# Fitting a nanobody to the YdaS antitoxin

How does a binder grip a surface where oily side chains lie beside charges and exposed backbone? Covering the oily parts releases water, but each buried polar group needs a new partner. A site on YdaS, the antitoxin of the Pseudomonas YdaST system, poses this problem for a nanobody. All structures and binding effects here are computed, and they may be mistaken.

Target sequence: MTFDEALKHFGSGKAIGDALGVSTSRVSQCRSSGGFSYPMQCVLEKESGGRLVASRQDVPSAESVKGAVG

Starting nanobody: QVQLQESGGGLVQAGGSLRLSCAASGRTSGTALMGWFRQAPGKEREFVAAVRLDSGRTYNADSVKGRFTISRDNAKNTVSLQMNSLKPEDTAVYYCAALEDDYSDDDDYDYWGQGTQVTVSS

Structure prediction before any mutation:
């Protein structure tokens, strides 16, 4: 899922943070980075009852590049 | 920085059980979630299970629901994965992962262990 899809489903950055167990500062970092890591997306998928879907294509490019190099 | 160390992998016959453990060390005070992913040869890494460290709420992939149970021990910063009724399709490298609530001095958002091999023979 994209950040905007999660925001539409949960209604706020705070609600996304509550779903992940993280602060709104962490959620703001995800927005600025271009979305959620794949593990975060998996948790949000479960919290949405499957209405949001985890997708590797929605993982931020910096996350993907870092994983490929390492 | 958070370091993750998996243990408990091995070879088991179909229908058998294994228990994986993951110990977190370093700066663990900001860790929000810990969980397990797996990667079979030629496949992408897939979600298995996770637990919230604040509440103990758990999540399981549908493919392992009712067979795998994740649990935590916050006093030891350890999560365990009890794997029952194992099938050959459960054969994979199992990775521990940690989700941080706050960014540290490094650029990493999530941490991964080195992986532990689980092989289920028919």
């Amino acid at each position: 899922m994209t950040f905007d899809e999660a925001l539409k489903h949960f209604g706020s950055g705070k609600a996304i943070g509550d779903a992940l167990g993280v602060s709104t500062s962490r959620v703001s970092q995800c927005r600025s980075s271009g979305g959620f890591s794949y593990p975060m997306q998996c948790v949000l998928e479960k919290e949405s009852g499957g209405r949001l879907v985890a997708s590797r294509q929605d993982v931020p490019s910096a996350e993907s590049v870092k994983g490929a190099v390492g | 920085q958070v370091q993750l160390q998996e243990s408990g992998g091995g070879l088991v016959q179909a229908g058998g059980s294994l228990r994986l453990s993951c110990a977190a060390s370093g700066r663990t005070s900001g860790t929000a979630l810990m969980g397990w992913f797996r990667q079979a040869p030629g496949k992408e890494r897939e979600f298995v299970a996770a637990v919230r460290l604040d509440s103990g709420r758990t999540y399981n992939a549908d493919s392992v629901k009712g067979r795998f149970t994740i649990s935590r021990d916050n006093a030891k910063n350890t999560v365990s994965l009890q794997m029952n009724s194992l099938k050959p399709e459960d054969t994979a490298v199992y990775y521990c992962a940690a989700l941080e609530d706050d960014y540290s001095d490094d650029d990493d958002y999530d941490y991964w262990g080195q992986g532990t091999q689980v092989t289920v023979s028919s």

Numbering is sequential along each chain, with no antibody scheme. Substitutions are always in the nanobody, and the residues they contact belong to the target. Each design is built on the best so far, called the reference, and is dropped unless it ranks higher.

## The polar rim and CDR1

What happens with R57Y in CDR2 and D108E in CDR3, where Arg57 forms a salt bridge with the target's Glu47 and Asp108 with its Lys66? Binding is predicted to be greatly impaired. Neither new residue finds a steady partner, and two framework packing contacts disappear. Losing both ion pairs probably contributes, even though glutamate keeps the charge.

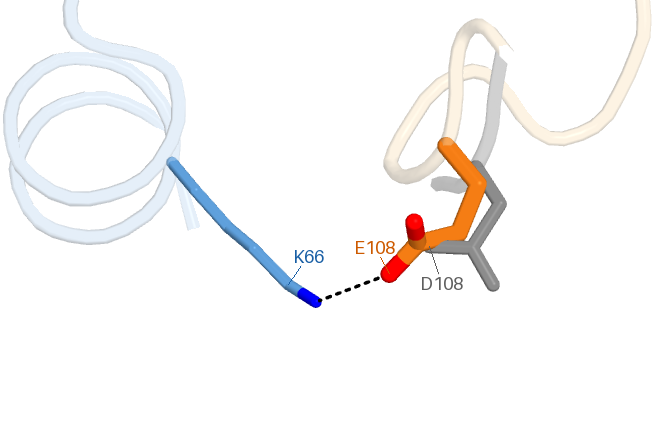
D108E near the target's Lys66, with the old side chain gray, the new one orange and target residues blue. Here and below, any dashes link polar atoms that lie close in one sampled model; the text goes by what most predictions agree on, which may be fewer bonds.

How about L33D with D110E, given that Leu33 in CDR1 packs against the target's Val43 and Asp110 in CDR3 hydrogen-bonds to its Ser37? The pair is predicted to impair binding severely. No reliable pose emerges, perhaps because a carboxylate is costly to bury against valine.

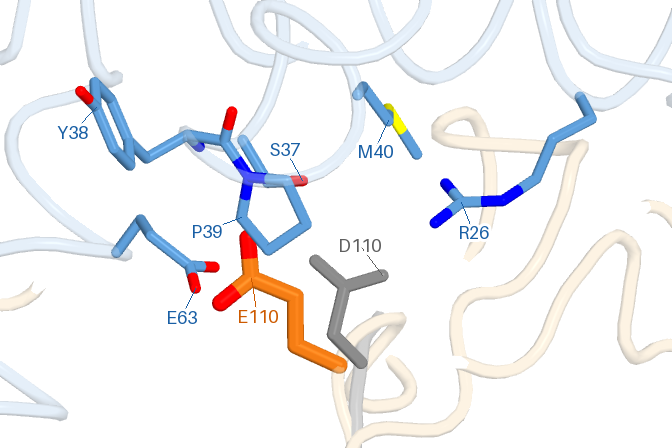
D110E, overlaid on the reference pose, near the target's Ser37 and Pro39.

Can CDR1 take A32L and L33P, where Ala32 grazes the target's Leu20, Gly21 and Val22, and Leu33 rests on Val43? A large impairment of binding is predicted, with no dependable pose. Leucine may crowd the contact, or proline may distort the loop.

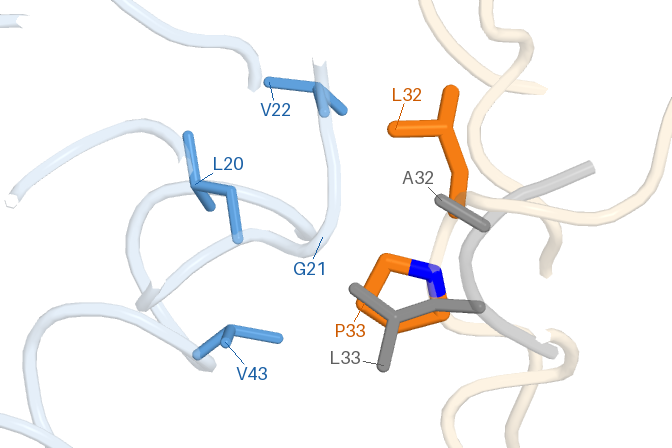
A32L and L33P beside the target's Leu20, Gly21, Val22 and Val43.

What of Y59K, D101W, D107W and Y109D together? Tyr59 in CDR2 lies on the target's Val43, Lys46 and Glu47, hydrogen-bonding to the last. In CDR3, Asp101 bonds to Ser23, Tyr109 engages Arg26 and Ser33, and Asp107 has no steady partner. This design is predicted to impair binding greatly, and its placement is uncertain. Three contact points change at once, so none can be singled out.

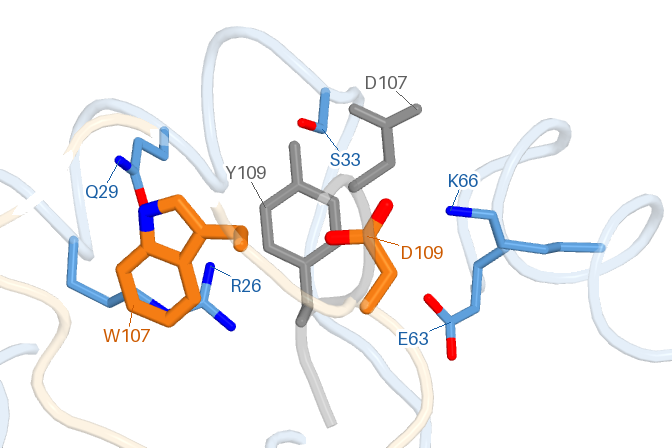
Y109D and D107W, overlaid on the reference pose, near the target's Arg26, Gln29 and Lys66.

## CDR3 and the patch around the target's Met40

What do L99F and D102K do, when Leu99 packs only on the target's Met40 and Asp102 brushes Arg26 and Gln29? Binding is predicted to stay about the same. Phe99 spreads across Leu20, Val22, Pro39, Met40 and Val43, while Lys102 makes no lasting contact. The lysine might offset a packing gain, but this pair cannot show that.

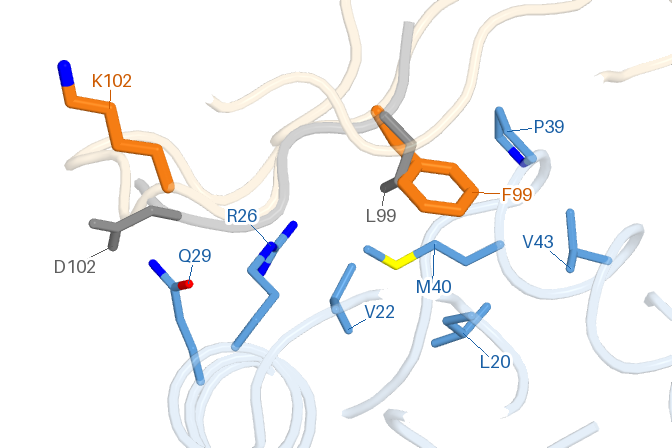
L99F and D102K with the target's Leu20, Val22, Arg26 and Met40.

How do R57Y, L99N, Y103F and D110G fare? The old residues respectively pair with the target's Glu47, pack on Met40, skim Gln29 and bond to Ser37. They are predicted to impair binding heavily, leaving no trustworthy pose. Plausibly, removing two polar links while putting an amide on an oily patch costs too much.

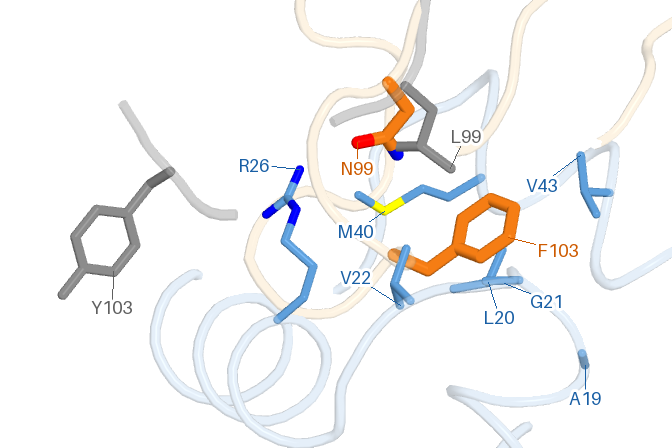
Y103F and L99N, overlaid on the reference pose, near the target's Val22, Arg26 and Met40.

And if L99F comes with Y103K, replacing the leucine on the target's Met40 and the tyrosine skimming Gln29? This is predicted to improve binding, and the design becomes the reference. Phe99 again covers the wider patch, Lys103 only grazes Arg26 and Gln29, and the nanobody's Arg52 gains contacts with Ala19 and Leu20. Fuller nonpolar burial is a likely reason, though the two designs with L99F show that its companion matters.

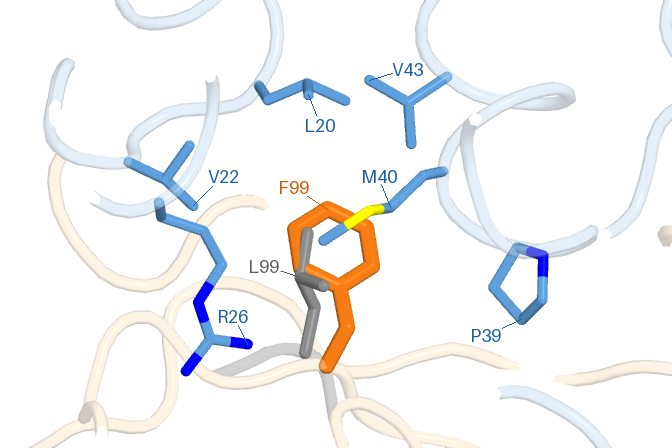
L99F among the target's Leu20, Val22, Pro39, Met40 and Val43.

## Arg52 in CDR2 and the CDR3 loop

What follows from A32V, R52F, S55D and D101R? Arg52 bonds to the backbone of the target's Asp18 and Ala19, packs on Leu20 and pairs with Glu47. Asp101 holds Ser23, Ala32 lightly meets Leu20 through Val22, and Ser55 has no steady contact. The set is predicted to impair binding sharply, with no credible pose. Phenylalanine cannot supply arginine's hydrogen bonds, but that is only one possible cause.

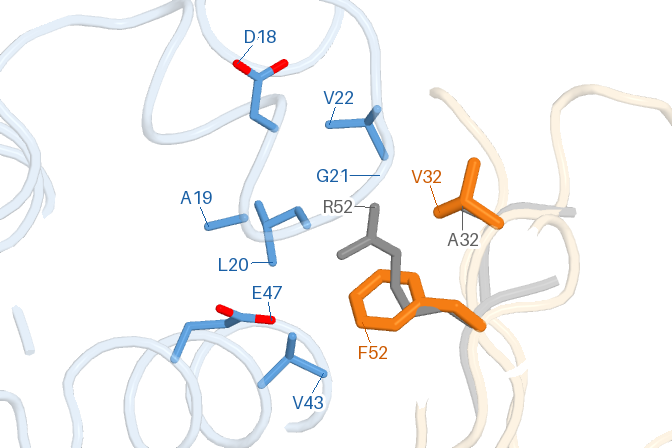
R52F and A32V, overlaid on the reference pose, near the target's Asp18, Ala19, Leu20 and Glu47.

Is there room for R52G, F99P, K103V and Y109G? Arg52 holds the target's backbone, Phe99 covers the oily patch, Tyr109 packs on Arg26 and Gln29, and Lys103 grazes those two. Binding is predicted to be far weaker, and the pose is unresolved. Shrinking all four side chains probably removes too much contact surface.

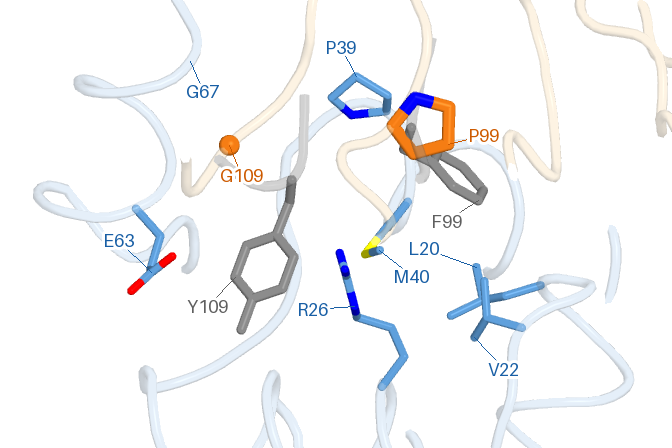
F99P and Y109G, overlaid on the reference pose, near the target's Val22, Arg26 and Met40.

What about just R52F and D101L, which replace the hydrogen-bond partners of the target's Asp18, Ala19 and Ser23? These are predicted to impair binding greatly, and no convincing complex forms. Greasy side chains may leave the target's polar groups covered but unsatisfied.

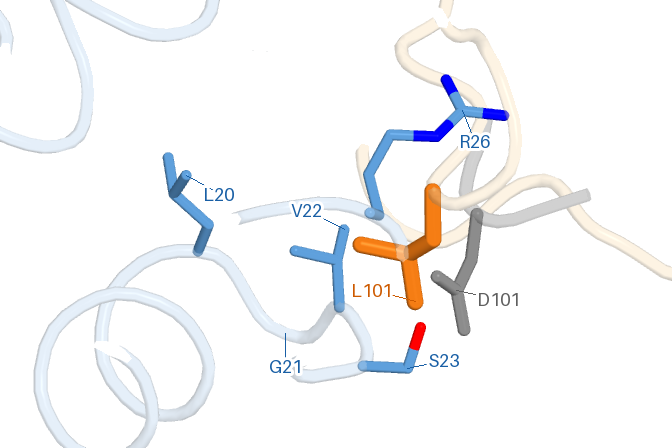
D101L, overlaid on the reference pose, beside the target's Val22 and Ser23.

Where do F99Y and Y109H lead, with Phe99 on the oily patch and Tyr109 against the target's Arg26 and Gln29? An improvement in binding is predicted, and both enter the reference. Tyr99 keeps the ring's packing and adds a hydrogen bond to the backbone of Leu20, while His109 just reaches Lys66. The new bond may help, although neither substitution is tested alone.

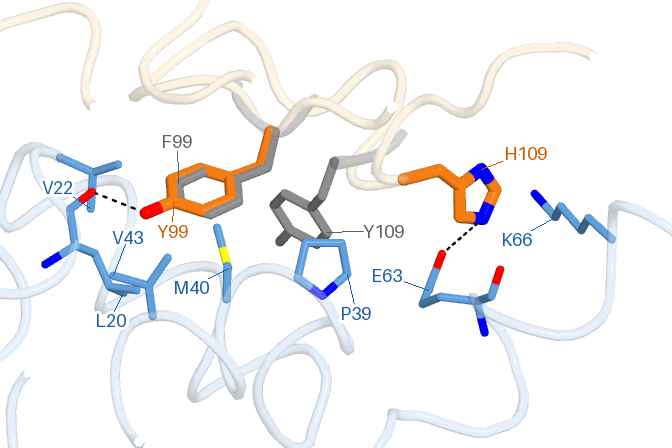
F99Y and Y109H with the target's Leu20, Met40, Val43 and Lys66.

How does this reference respond to R52G and D108Q? Arg52 contacts the target's Asp18 through Gly21 and Glu47, while Asp108 now pairs with Arg26 and bonds to Ser33. Little change in binding is predicted. Both new residues lack steady contacts, though the nanobody's Asp102 now packs on Arg26. The contacts hardly explain this tolerance, but Arg52 appears dispensable here.

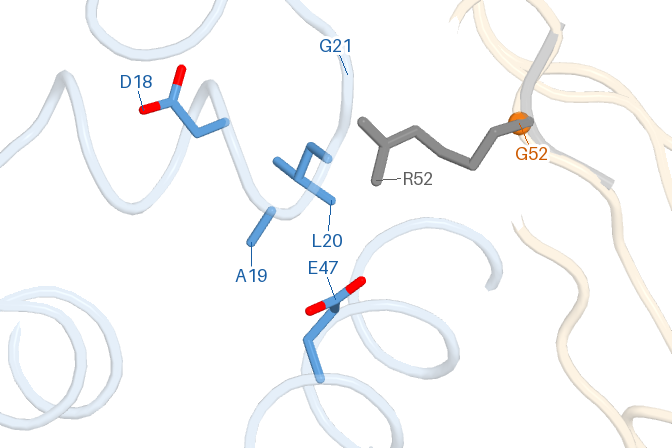
R52G near the target's Asp18, Ala19, Leu20, Gly21 and Glu47.

What if R52S accompanies Y99F, replacing both the arginine that bonds to the target's Asp18 and Ala19 and the tyrosine that bonds to Leu20? The combination is predicted to impair binding severely, with no settled pose. Since glycine is tolerated at 52 alongside Tyr99, the nanobody may need at least one of these links to that stretch of backbone.

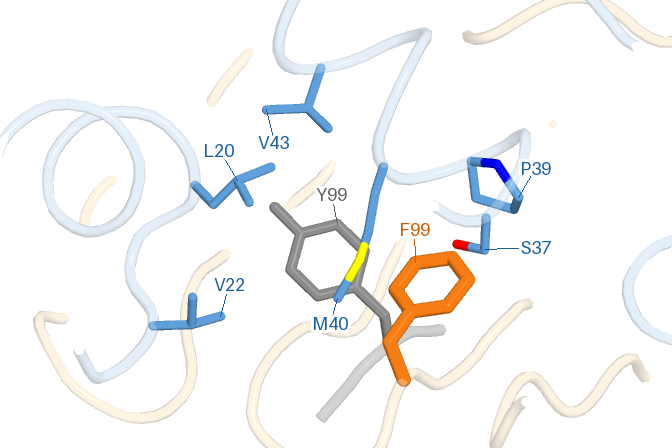
Y99F among the target's Leu20, Val22, Pro39, Met40 and Val43.

Does the answer differ for R52Q with Y99F, which alter the same backbone contacts? Again binding is predicted to be greatly impaired and the pose is uncertain. Glutamine can donate hydrogen bonds, but may lack arginine's reach or charge.

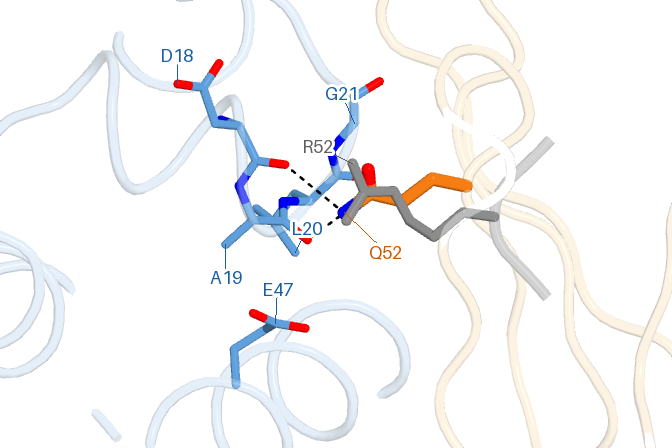
R52Q near the target's Asp18, Ala19, Leu20 and Glu47.

How do R52F, Y99F, D101R and K103F behave? Arg52 and Tyr99 bond to the target's backbone, Asp101 to Ser23, and Lys103 brushes Gln29. The prediction is a large impairment of binding, without a reliable pose. This fits the idea of losing both backbone links, though the other substitutions could contribute.

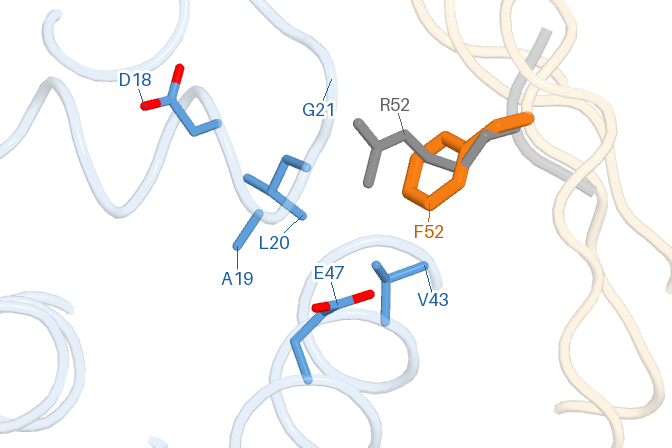
R52F near the target's Asp18, Ala19, Leu20, Val43 and Glu47.

## CDR3 along the target's Ser23

What comes of D101E and D102Q, where Asp101 packs on the target's Val22 and Ser23 and bonds to the serine, and Asp102 skims Arg26 and Gln29? Binding is predicted to be essentially unchanged. Glu101 holds Ser23 through its backbone and Gln102 adds a bond to it, suggesting that the aspartate side chain at 101 is replaceable.

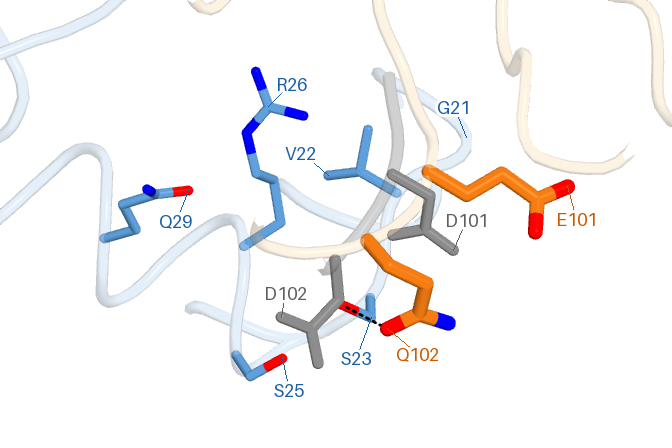
D101E and D102Q around the target's Val22, Ser23 and Arg26.

What is the effect of L33V, Y99F, D101G and H109R? Leu33 packs on the target's Val43, Tyr99 covers the patch and bonds to Leu20, Asp101 holds Ser23, and His109 grazes Lys66. Together they are predicted to improve binding, and all four join the reference.

Gly101 bonds to Ser23 through its backbone, and Asp102 gains a bond to the same serine. Phe99 keeps the packing, while Val33 and Arg109 make only light contact. Arg52 loses its salt bridge but retains its backbone bonds, which may explain why Y99F is tolerated. Glycine may help the loop settle, though the credit cannot be divided.

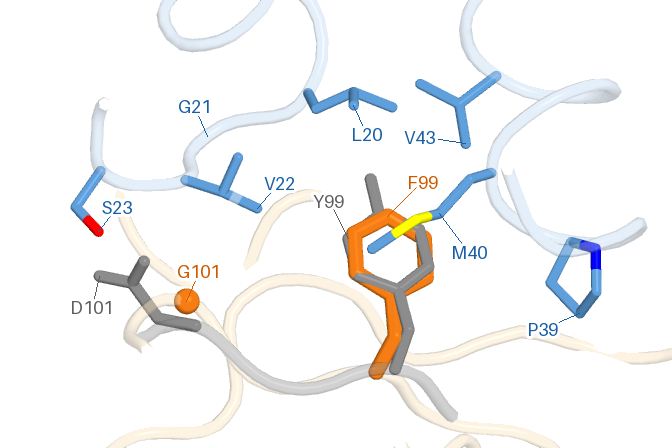
Y99F and D101G with the target's Leu20, Val22, Ser23 and Met40.

What happens under F99L and G101R, with Phe99 spanning the patch and Gly101 bonded to the target's Ser23? They are predicted to impair binding. Arg101 preserves the backbone bonds and packs on Val22, but Leu99 reaches only Met40, so lost nonpolar packing is the likelier cause.

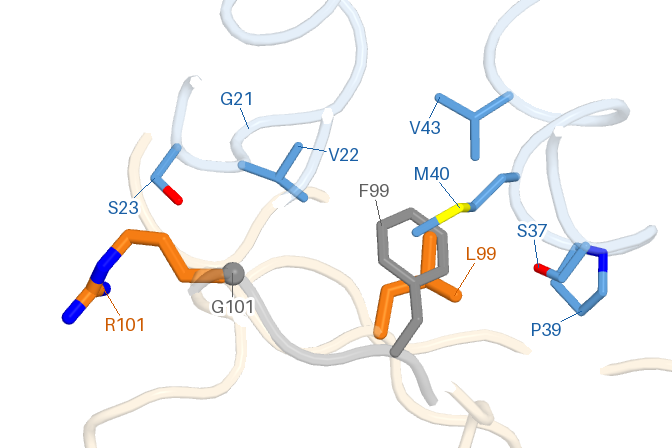
F99L and G101R near the target's Val22, Ser23, Met40 and Val43.

How about K103P and D107E, where Lys103 now packs on the target's Ser25 and Gln29 and Asp107 grazes Gln29? No appreciable change in binding is predicted. Pro103 rests on Ser25 and Arg26, and Glu107 still just meets Gln29, suggesting a forgiving edge.

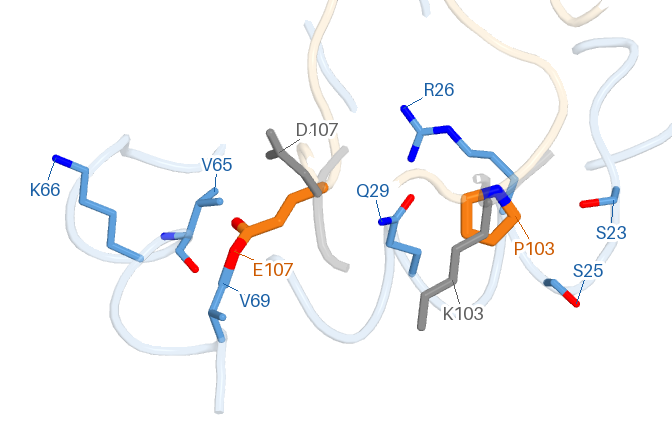
K103P and D107E near the target's Ser25, Arg26 and Gln29.

## The whole interface

The best design carries L33V, L99F, D101G, Y103K and Y109R. It is predicted to bind far better than the start, with a confidently modelled interface.

Final nanobody: QVQLQESGGGLVQAGGSLRLSCAASGRTSGTAVMGWFRQAPGKEREFVAAVRLDSGRTYNADSVKGRFTISRDNAKNTVSLQMNSLKPEDTAVYYCAAFEGDKSDDDDRDYWGQGTQVTVSS

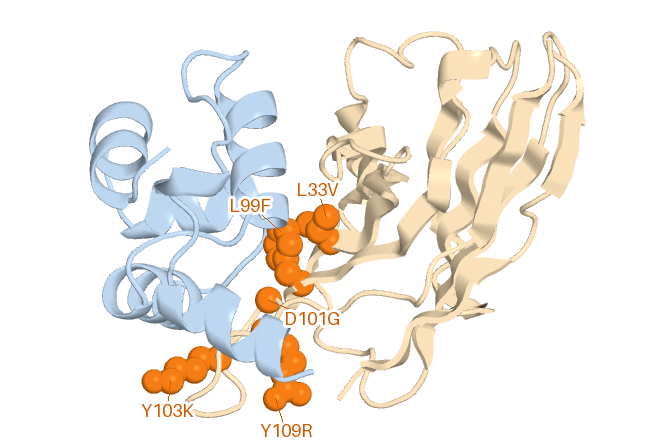
The final complex, with the target pale blue, the nanobody pale orange and side chains that differ from the start as orange spheres.

The predictions favor an aromatic ring at nanobody position 99, spanning the target's Leu20, Val22, Pro39, Met40 and Val43. They also favor a hydrogen-bond donor, Arg52 or Tyr99, facing the target's backbone from Asp18 to Leu20. At 101, the backbone can hold the target's Ser23, so glycine suffices, with Asp102 bonding alongside.

Every reference keeps the nanobody's Arg57 and Tyr59 at the target's Glu47, and its Asp110 at Ser37. The framework contributes too: Phe37, Phe47 and Trp112 pack on the target's helix from Tyr38 to Lys46, while Glu44 and Asp62 pair with Arg56 and Lys46. These framework positions are never varied, so their importance is inferred from contacts alone.

Nanobody positions 103, 107 and 109 appear more flexible in what they accept. Because the substitutions come in groups, the warnings are tentative, but the predictions argue against charge or proline at 33, a smaller residue at 99, removing the polar links at 57 and 110, and giving up Arg52 and Tyr99 together.